Antibody Fv design against a DUF4242 domain-containing protein from Gammaproteobacteria

Target sequence: MTANLFLERTFDEPLTSKGVLEVGRESKWCFDLHRVRWHGSFLALDGRTMICAFSAPDLESARLALRDRDTDLSRFWPGAVYEGAGAASPNVVVERSFATPVRYEDIKALGDAKAWCLETYNVKYSHTFFSLDGKRMLCFYLAPDTEAVRSVQREAGAPVDTIWTGSLIGPARL

Starting design, numbered sequentially along each chain: VH: EVQLVESGGGLVQPGGSLRLSCAASGYSITDDDMHWVRQAPGKGLEWVGYNDPKNGITNYNEKFKGRFTISSDKSKNTAYLQMNSLRAEDTAVYYCSRLLYDDLRTYWGQGTLVTVSS VL: DIQMTQSPSSLSASVGDRVTITCRASQAILKLLAWYQQKPGKAPKLLIYSASNLETGVPSRFSGSGSGTDFTLTISSLQPEDFATYYCQELFSIPLTFGQGTKVEIK

The predicted pose of the binder on its target:
């Protein structure tokens, strides 16, 4: 079962990976009740930003199951996962917003035209979460640091909102 | 027939606040993003930000983040631009613009003038 | 941010002339570009969307072309009512950006 719902969260009080795992275990009964499956999370090193991946029958069922977990700043949307060729375990994410709907293939083509940059900066592409409305994209990489990824992005033509480091948490890969 | 009507402009002193409204008719504002664009006297067009009323998502030109807030009210079919801590350089005609999701056309209101002067 | 460079900044032309205005993006924006006409005291009016599609009610003397980084608005036979300022706008990234404008004056 592939993730189809994605949650972007920010926190005033930083979370730890242990804390995220504990909340995941404590929430399992509620998720099971609403047929929501948590596929894992990507937690910022400072603990203040997190991306979560789920699968569920519909957005509203997932909102009900997640209601008690919301913080002040959250963003929840349906989408799809696009995987790269390698099994890289990412440590950097690039957040992108498009002003108008785009197709994954068009954005991929822009990146492919500059694929030589990845090897140059020792950056490996892992996967992408892309919204169904075509306007939000979260791209995950394995890289030495955020500056390496930023250097790759300067050569690529796709928009960049922010770039940050984190780690994967949870029962399944993202 | 799609119509967008801005209102709420006027004269305000520096440091003051003003809320602009963009009343939409002929469609539901939950269908498409609503953008705000401004134009200082004799100057070009400058994007302020947008709101997606269906999903509650907003984005701002970084220049205005923290001072301006974009929102909408589905029940009134109206978008809002709340402007705080106004400065003289915020003097402009403010437009709302509907950006159609499917074919990427834009529809514009007639604008409302905001003058920030002591 | 994407920079939109519009040229010329102004031009004078006679009725019946062919007028060409260009817009260059600092990076590829696919075909996600609009052209607007603005007359003094009026809101911008959409002429061309998605680089080449003519908006309903816009005269066929207006046309748009281009993709990627280089875009052109053409007025095939300039009319007196075409005296205005023209803007391009990219609709690819956040923030959205406009060209600086091209003022078209009739000799």
């Amino acid at each position: 079962m592939t993730a189809n719902l994605f949650l972007e969260r920010t926190f005033d009080e930083p979370l730890t990976s242990k804390g995220v795992l504990e909340v995941g275990r404590e929430s399992k009964w509620c998720f099971d009740l609403h047929r929501v499956r948590w596929h894992g999370s990507f937690l910022a090193l400072d603990g203040r930003t997190m991306i979560c991946a789920f699968s569920a029958p519909d957005l509203e069922s997932a909102r009900l199951a997640l209601r008690d977990r919301d913080t002040d700043l959250s963003r929840f949307w349906p989408g799809a996962v696009y995987e790269g060729a390698g099994a890289a375990s990412p440590n950097v994410v690039v957040e992108r917003s498009f002003a108008t709907p785009v197709r994954y293939e068009d954005i991929k083509a822009l990146g492919d035209a500059k694929a030589w940059c990845l090897e140059t900066y020792n950056v490996k592409y892992s996967h992408t979460f892309f919204s169904l409305d075509g306007k939000r994209m979260l791209c995950f990489y394995l890289a030495p640091d955020t500056e390496a990824v930023r250097s790759v992005q300067r050569e690529a033509g796709a928009p960049v909102d922010t770039i940050w480091t984190g780690s994967l948490i949870g029962p399944a890969r993202l | 027939e799609v119509q967008l009507v801005e209102s709420g402009g006027g004269l305000v002193q520096p440091g003051g606040s003003l809320r602009l409204s963009c009343a939409a008719s002929g469609y539901s504002i939950t269908d498409d993003d609503m953008h705000w664009v401004r134009q200082a006297p004799g100057k070009g067009l400058e994007w302020v930000g947008y709101n997606d009323p269906k999903n509650g998502i907003t984005n701002y030109n970084e220049k205005f983040k923290g001072r301006f807030t974009i929102s909408s009210d589905k029940s009134k079919n109206t978008a809002y631009l709340q402007m705080n801590s106004l400065r003289a350089e915020d003097t402009a005609v403010y437009y709302c613009s509907r950006l159609l999701y499917d074919d990427l056309r834009t529809y514009w209101g007639q604008g409302t003038l905001v003058t920030v002067s002591s | 941010d994407i920079q939109m460079t519009q040229s010329p900044s102004s031009l004078s032309a006679s009725v019946g002339d062919r007028v060409t205005i260009t817009c260059r993006a600092s990076q590829a924006i696919l075909k996600l570009l609009a052209w607007y006409q603005q007359k003094p005291g009026k809101a911008p009016k959409l002429l061309i969307y998605s680089a080449s599609n003519l908006e309903t009610g816009v005269p066929s003397r207006f046309s748009g072309s281009g993709s990627g980084t280089d875009f052109t608005l053409t007025i095939s036979s300039l009319q007196p009512e075409d005296f205005a300022t023209y803007y391009c706008q990219e609709l690819f990234s956040i923030p959205l950006t406009f060209g600086q404008g091209t003022k078209v004056e009739i000799k």

Every structure and outcome described here is a computational prediction, not a measurement.

Variant 1. Heavy D33E with light F92L alters two contacts: D33 forms a salt bridge with target K135, while F92 packs against target F98, V102, I107, L110 and P159 and pairs its backbone with that of A99. The variant comes out far behind the starting design in the prediction. No reliable pose emerges. A longer acid may misplace the charge, and leucine may underfill the hydrophobic patch, but the effects cannot be separated here.

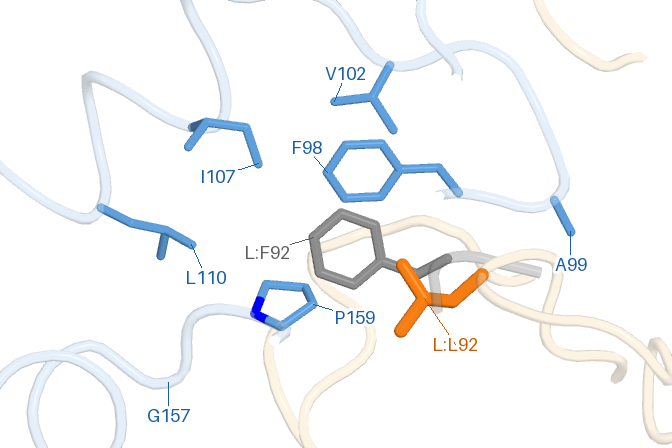
Light F92L, with the old side chain gray, the new one orange, and target F98, A99, V102, I107, L110, G157 and P159 blue. Dashes in these pictures mark polar contacts in a single prediction; the discussion ignores those that don't recur across predictions.

Variant 2. Heavy I57V/L99V shortens I57, which grazes target R75, and L99, which rests on target T100. The prediction puts it far behind. Neither valine keeps a consistent contact, so lost reach is a plausible cause, particularly toward T100.

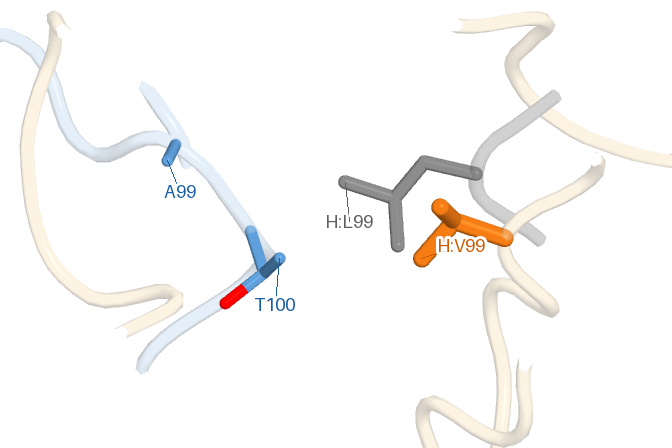
Heavy L99V beside target A99 and T100.

Variant 3. Heavy D33Q/I57E neutralizes the salt-bridge partner of target K135 and puts an acid at the position skimming target R75. This pair also lands far behind, without a dependable pose. Both changes to heavy D33 accompany a loss of pose, suggesting that aspartate matters, although neither is tested alone.

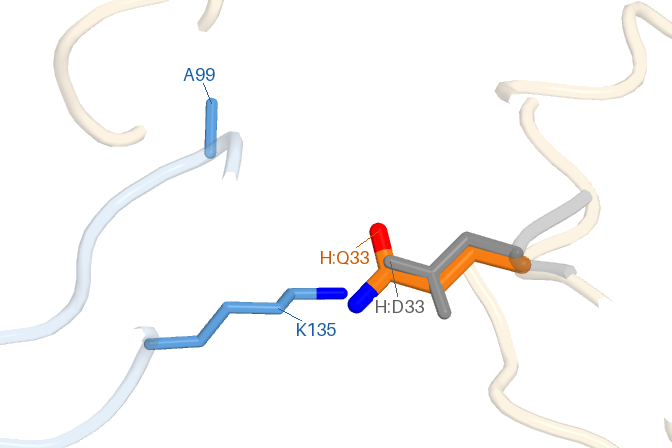
Heavy D33Q laid onto the earlier design's pose, with target A99 and K135.

Variant 4. Heavy L99M replaces the leucine lying against target T100. On its own, it falls far behind in the prediction. The complex cannot be placed with confidence. Methionine is hydrophobic but longer and more flexible; taken with the valine result, this suggests a need for leucine's particular shape.

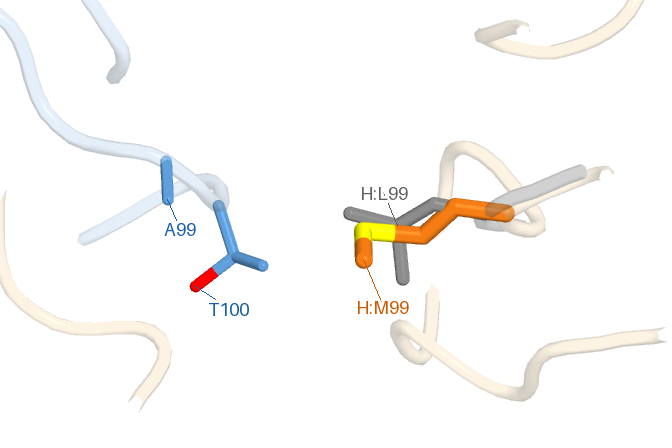
Heavy L99M laid onto the earlier design's pose, near target A99 and T100.

Variant 5. Light A28T/F92L enlarges an alanine that brushes target L110 and G157, and again removes the ring from the hydrophobic patch. It comes out behind. Light T28 packs on target L110, and light L92 retains target F98, P159 and the A99 backbone bond, but loses V102, I107 and L110. That reduced coverage probably explains the setback. Since a pose survives with F92L here, heavy D33E probably contributes to its loss in variant 1.

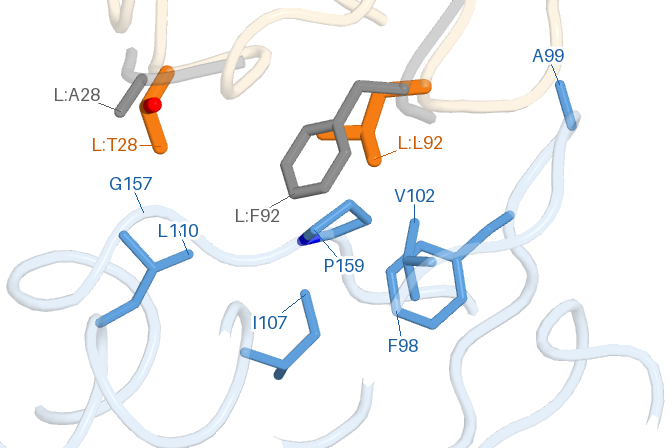
Light A28T/F92L among target F98, A99, V102, I107, L110, G157 and P159.

Variant 6. Heavy Y50F with light L32I changes two residues in marginal contact, Y50 with target K135 and L32 with target T100 and V102. The prediction is about level with the starting design, which is retained. Both replacements make the same faint contacts, while light L91 stops packing on target T100. These conservative changes seem to offer little new to the target.

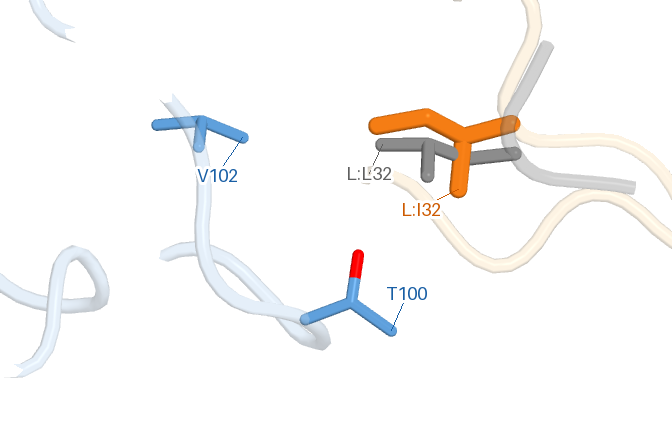
Light L32I next to target T100 and V102.

Variant 7. Light S93Y/I94D replaces S93, which touches target P159, and I94, which packs on target A99. The result is far behind, and no trustworthy pose is found. Putting a charge against alanine's methyl group is a likely cost, though the tyrosine's part is unresolved by this pair.

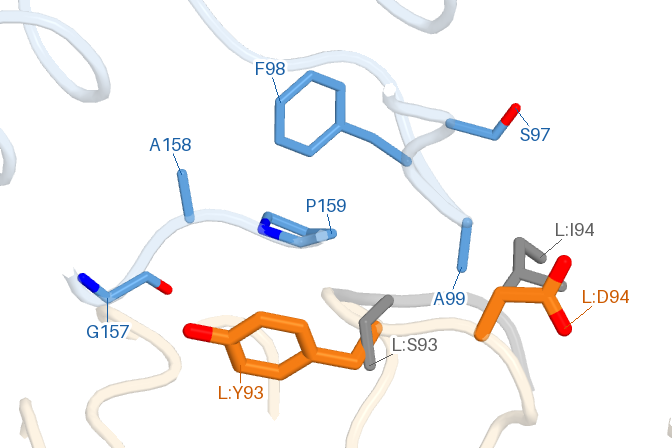
Light S93Y/I94D laid onto the earlier design's pose, with target S97, F98, A99, G157, A158 and P159.

Variant 8. Heavy D102E with light L96A lengthens an acid that has no consistent target contact and trims a leucine packed on target A99. This variant comes out ahead in the prediction and becomes the working design. Heavy E102 still has no stable partner, and light A96 only grazes target A99. Heavy Y50, however, now packs on that alanine and hydrogen-bonds to the target F98 backbone. The smaller light residue may let the target settle closer to Y50, but neither mutation is isolated.

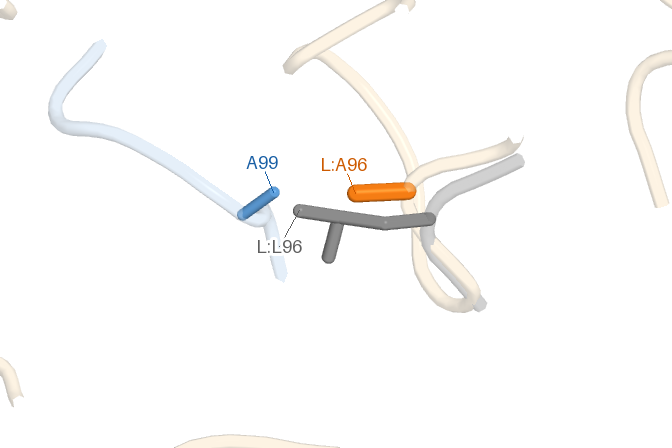
Light L96A beside target A99.

Variant 9. Light A96H places a ring where alanine lightly touches target A99. It drops far behind the working design. There is no convincing pose, consistent with a cramped site that accepts leucine or alanine but not a rigid, polar ring.

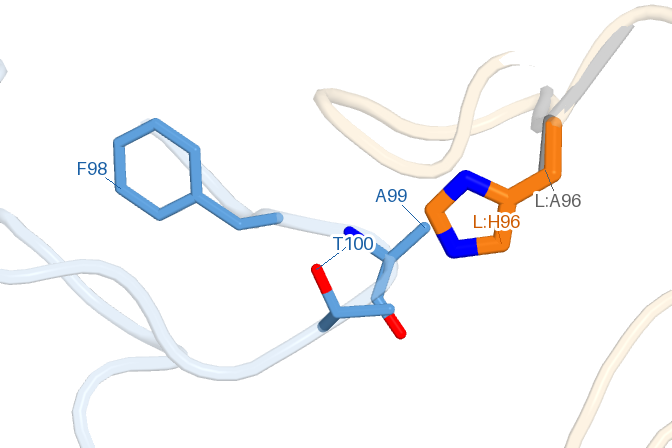
Light A96H laid onto the earlier design's pose, with target F98, A99 and T100.

Variant 10. Light S93Y, this time alone, replaces the serine against target P159. It moves ahead in the prediction and is carried forward. The tyrosine packs on target A158 and P159 and hydrogen-bonds to the G157 backbone, while light Q27 gives up its packing on G157. A ring with a polar tip appears well suited to this loop's small side chains and accessible backbone. This also points to I94D as the problem in variant 7, although the background differs.

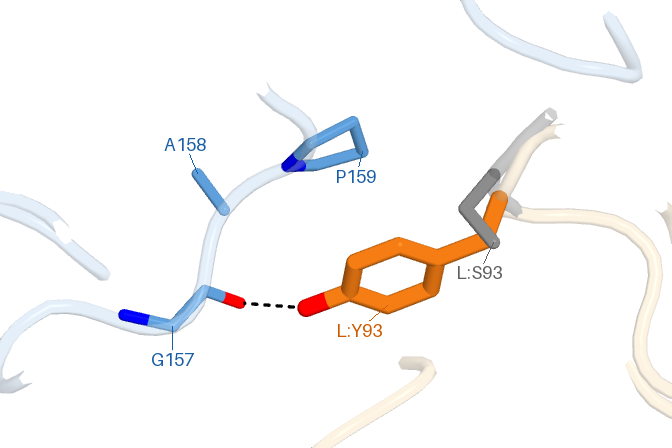
Light S93Y against target G157, A158 and P159.

Variant 11. Heavy Y50I removes the tyrosine that packs on target A99 and bonds to the F98 backbone. The prediction leaves it far behind the working design. Isoleucine scarcely reaches A99 and loses the bond, and a new hydrogen bond from heavy N55 to target D133 does not compensate. Given the earlier tolerance of phenylalanine, the ring's shape and reach may matter more than its hydroxyl.

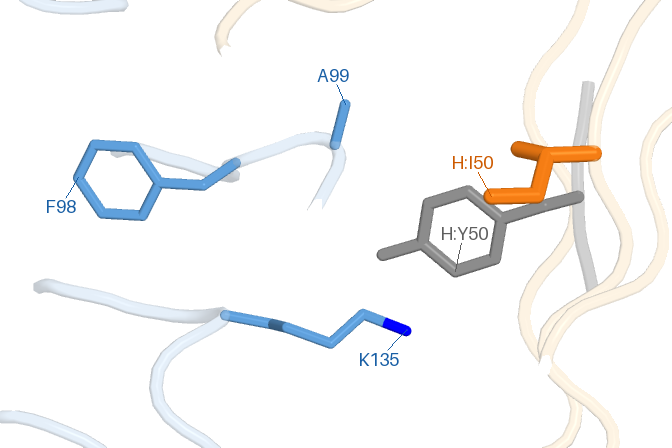
Heavy Y50I with target F98, A99 and K135.

Variant 12. Light I94W enlarges a residue that now packs on target S97, F98 and A99. It finishes far behind. Tryptophan keeps those contacts and adds a bond to the S97 backbone, and light Y93 gains packing on target G157. However, heavy Y50 loses its packing on target A99, and light F92 loses its backbone bond there. The bulky ring probably disturbs the central fit for a peripheral gain.

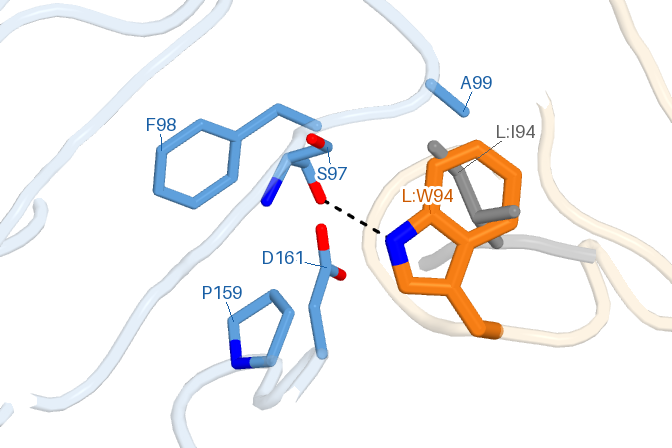
Light I94W near target S97, F98, A99, P159 and D161.

Variant 13. Heavy Y101L with light A28D changes Y101, which packs on target P101 and D133 and bonds to the D133 backbone, and A28, which skims target L110 and G157. The pair comes out ahead and becomes the working design. Heavy L101 keeps only the P101 contact, and light D28 packs on target L110. The tyrosine's D133 contacts are evidently dispensable here, but the new contacts do not explain the gain or show which mutation supplies it.

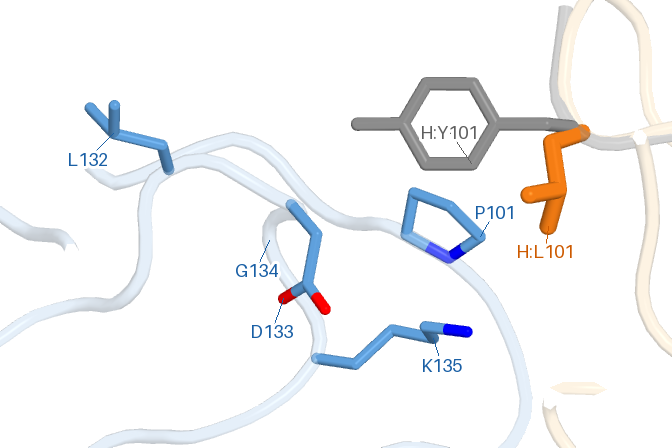
Heavy Y101L with target P101, L132, D133, G134 and K135.

Variant 14. Heavy Y50W with light D28W substitutes tryptophan for residues packed on target A99 and L110, respectively. In the prediction it trails far behind. The pose shifts: heavy W50 lies against target K135 instead of A99, while light W28 stays on L110. Excess bulk at either position could be responsible.

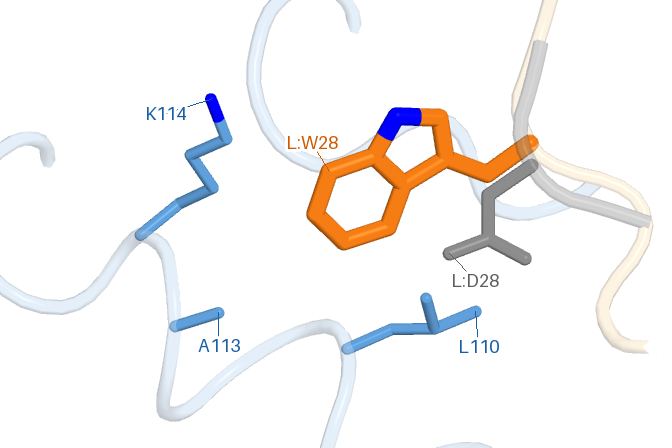
Light D28W near target L110, A113 and K114.

Variant 15. Light L32Y/Y93Q changes L32, in slight contact with target T100 and V102, and Y93, which holds the target G157–P159 loop. It comes out far behind. Light Y32 packs on target V102 and hydrogen-bonds to D106 and the R103 backbone; heavy L104 gains packing on target P101, and light Q27 a bond to the G157 backbone. Light Q93, however, touches only P159. Losing the tyrosine's hold on that loop probably outweighs the additions, though Y32 may carry its own cost.

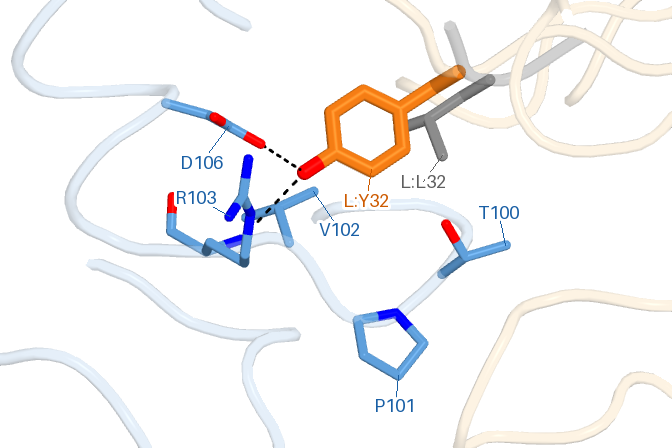
Light L32Y with target T100, P101, V102, R103 and D106.

The best design overall is variant 13, carrying heavy Y101L/D102E and light A28D/S93Y/L96A. It comes out far ahead of the start in the prediction, with a confidently modelled interface.

Final design: VH: EVQLVESGGGLVQPGGSLRLSCAASGYSITDDDMHWVRQAPGKGLEWVGYNDPKNGITNYNEKFKGRFTISSDKSKNTAYLQMNSLRAEDTAVYYCSRLLLEDLRTYWGQGTLVTVSS VL: DIQMTQSPSSLSASVGDRVTITCRASQDILKLLAWYQQKPGKAPKLLIYSASNLETGVPSRFSGSGSGTDFTLTISSLQPEDFATYYCQELFYIPATFGQGTKVEIK

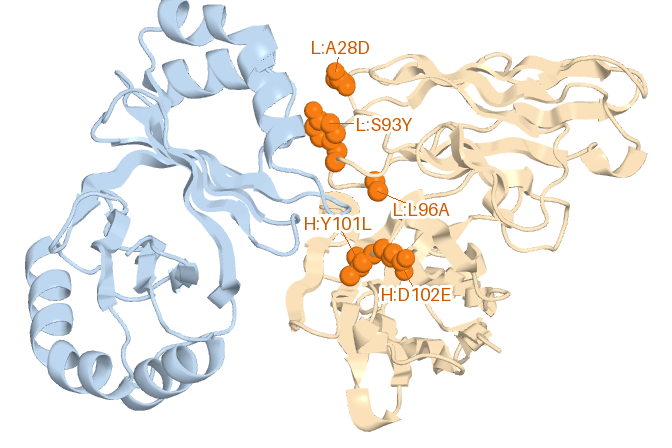
The final complex, with the target pale blue, the binder pale orange, and side chains that differ from the start as orange spheres.

The predictions favor a binder that closely follows target S97–V102 and covers the adjoining hydrophobic patch. Light F92 provides the ring spanning target F98, V102, I107, L110 and P159, and the backbones of light L91 and F92 bond to target T100 and A99. Around target A99, the preferred combination is an aromatic heavy Y50, a medium-sized hydrophobic light I94 and a small light A96. Leucines at heavy 99, 101 and 104 cover target T100 and P101.

At the edges, the predictions favor tyrosine at light 93 for the target G157–P159 loop, with light D28 and L30 against the helix bearing target L110. Heavy D33 and D52 supply short acids for target K135, although D52 also sits near the like charge of target D133.

The changes to avoid are a smaller residue at light 92 or 93, charge or extra bulk at light 94, histidine at light 96, isoleucine at heavy 50 and methionine at heavy 99. Replacing heavy D33, shortening heavy L99 and placing tryptophan at heavy 50 or light 28 also look unfavorable, though each is tested only in combination. Added hydrogen bonds do not rescue variants that give up the fit around target A99 or the G157–P159 loop.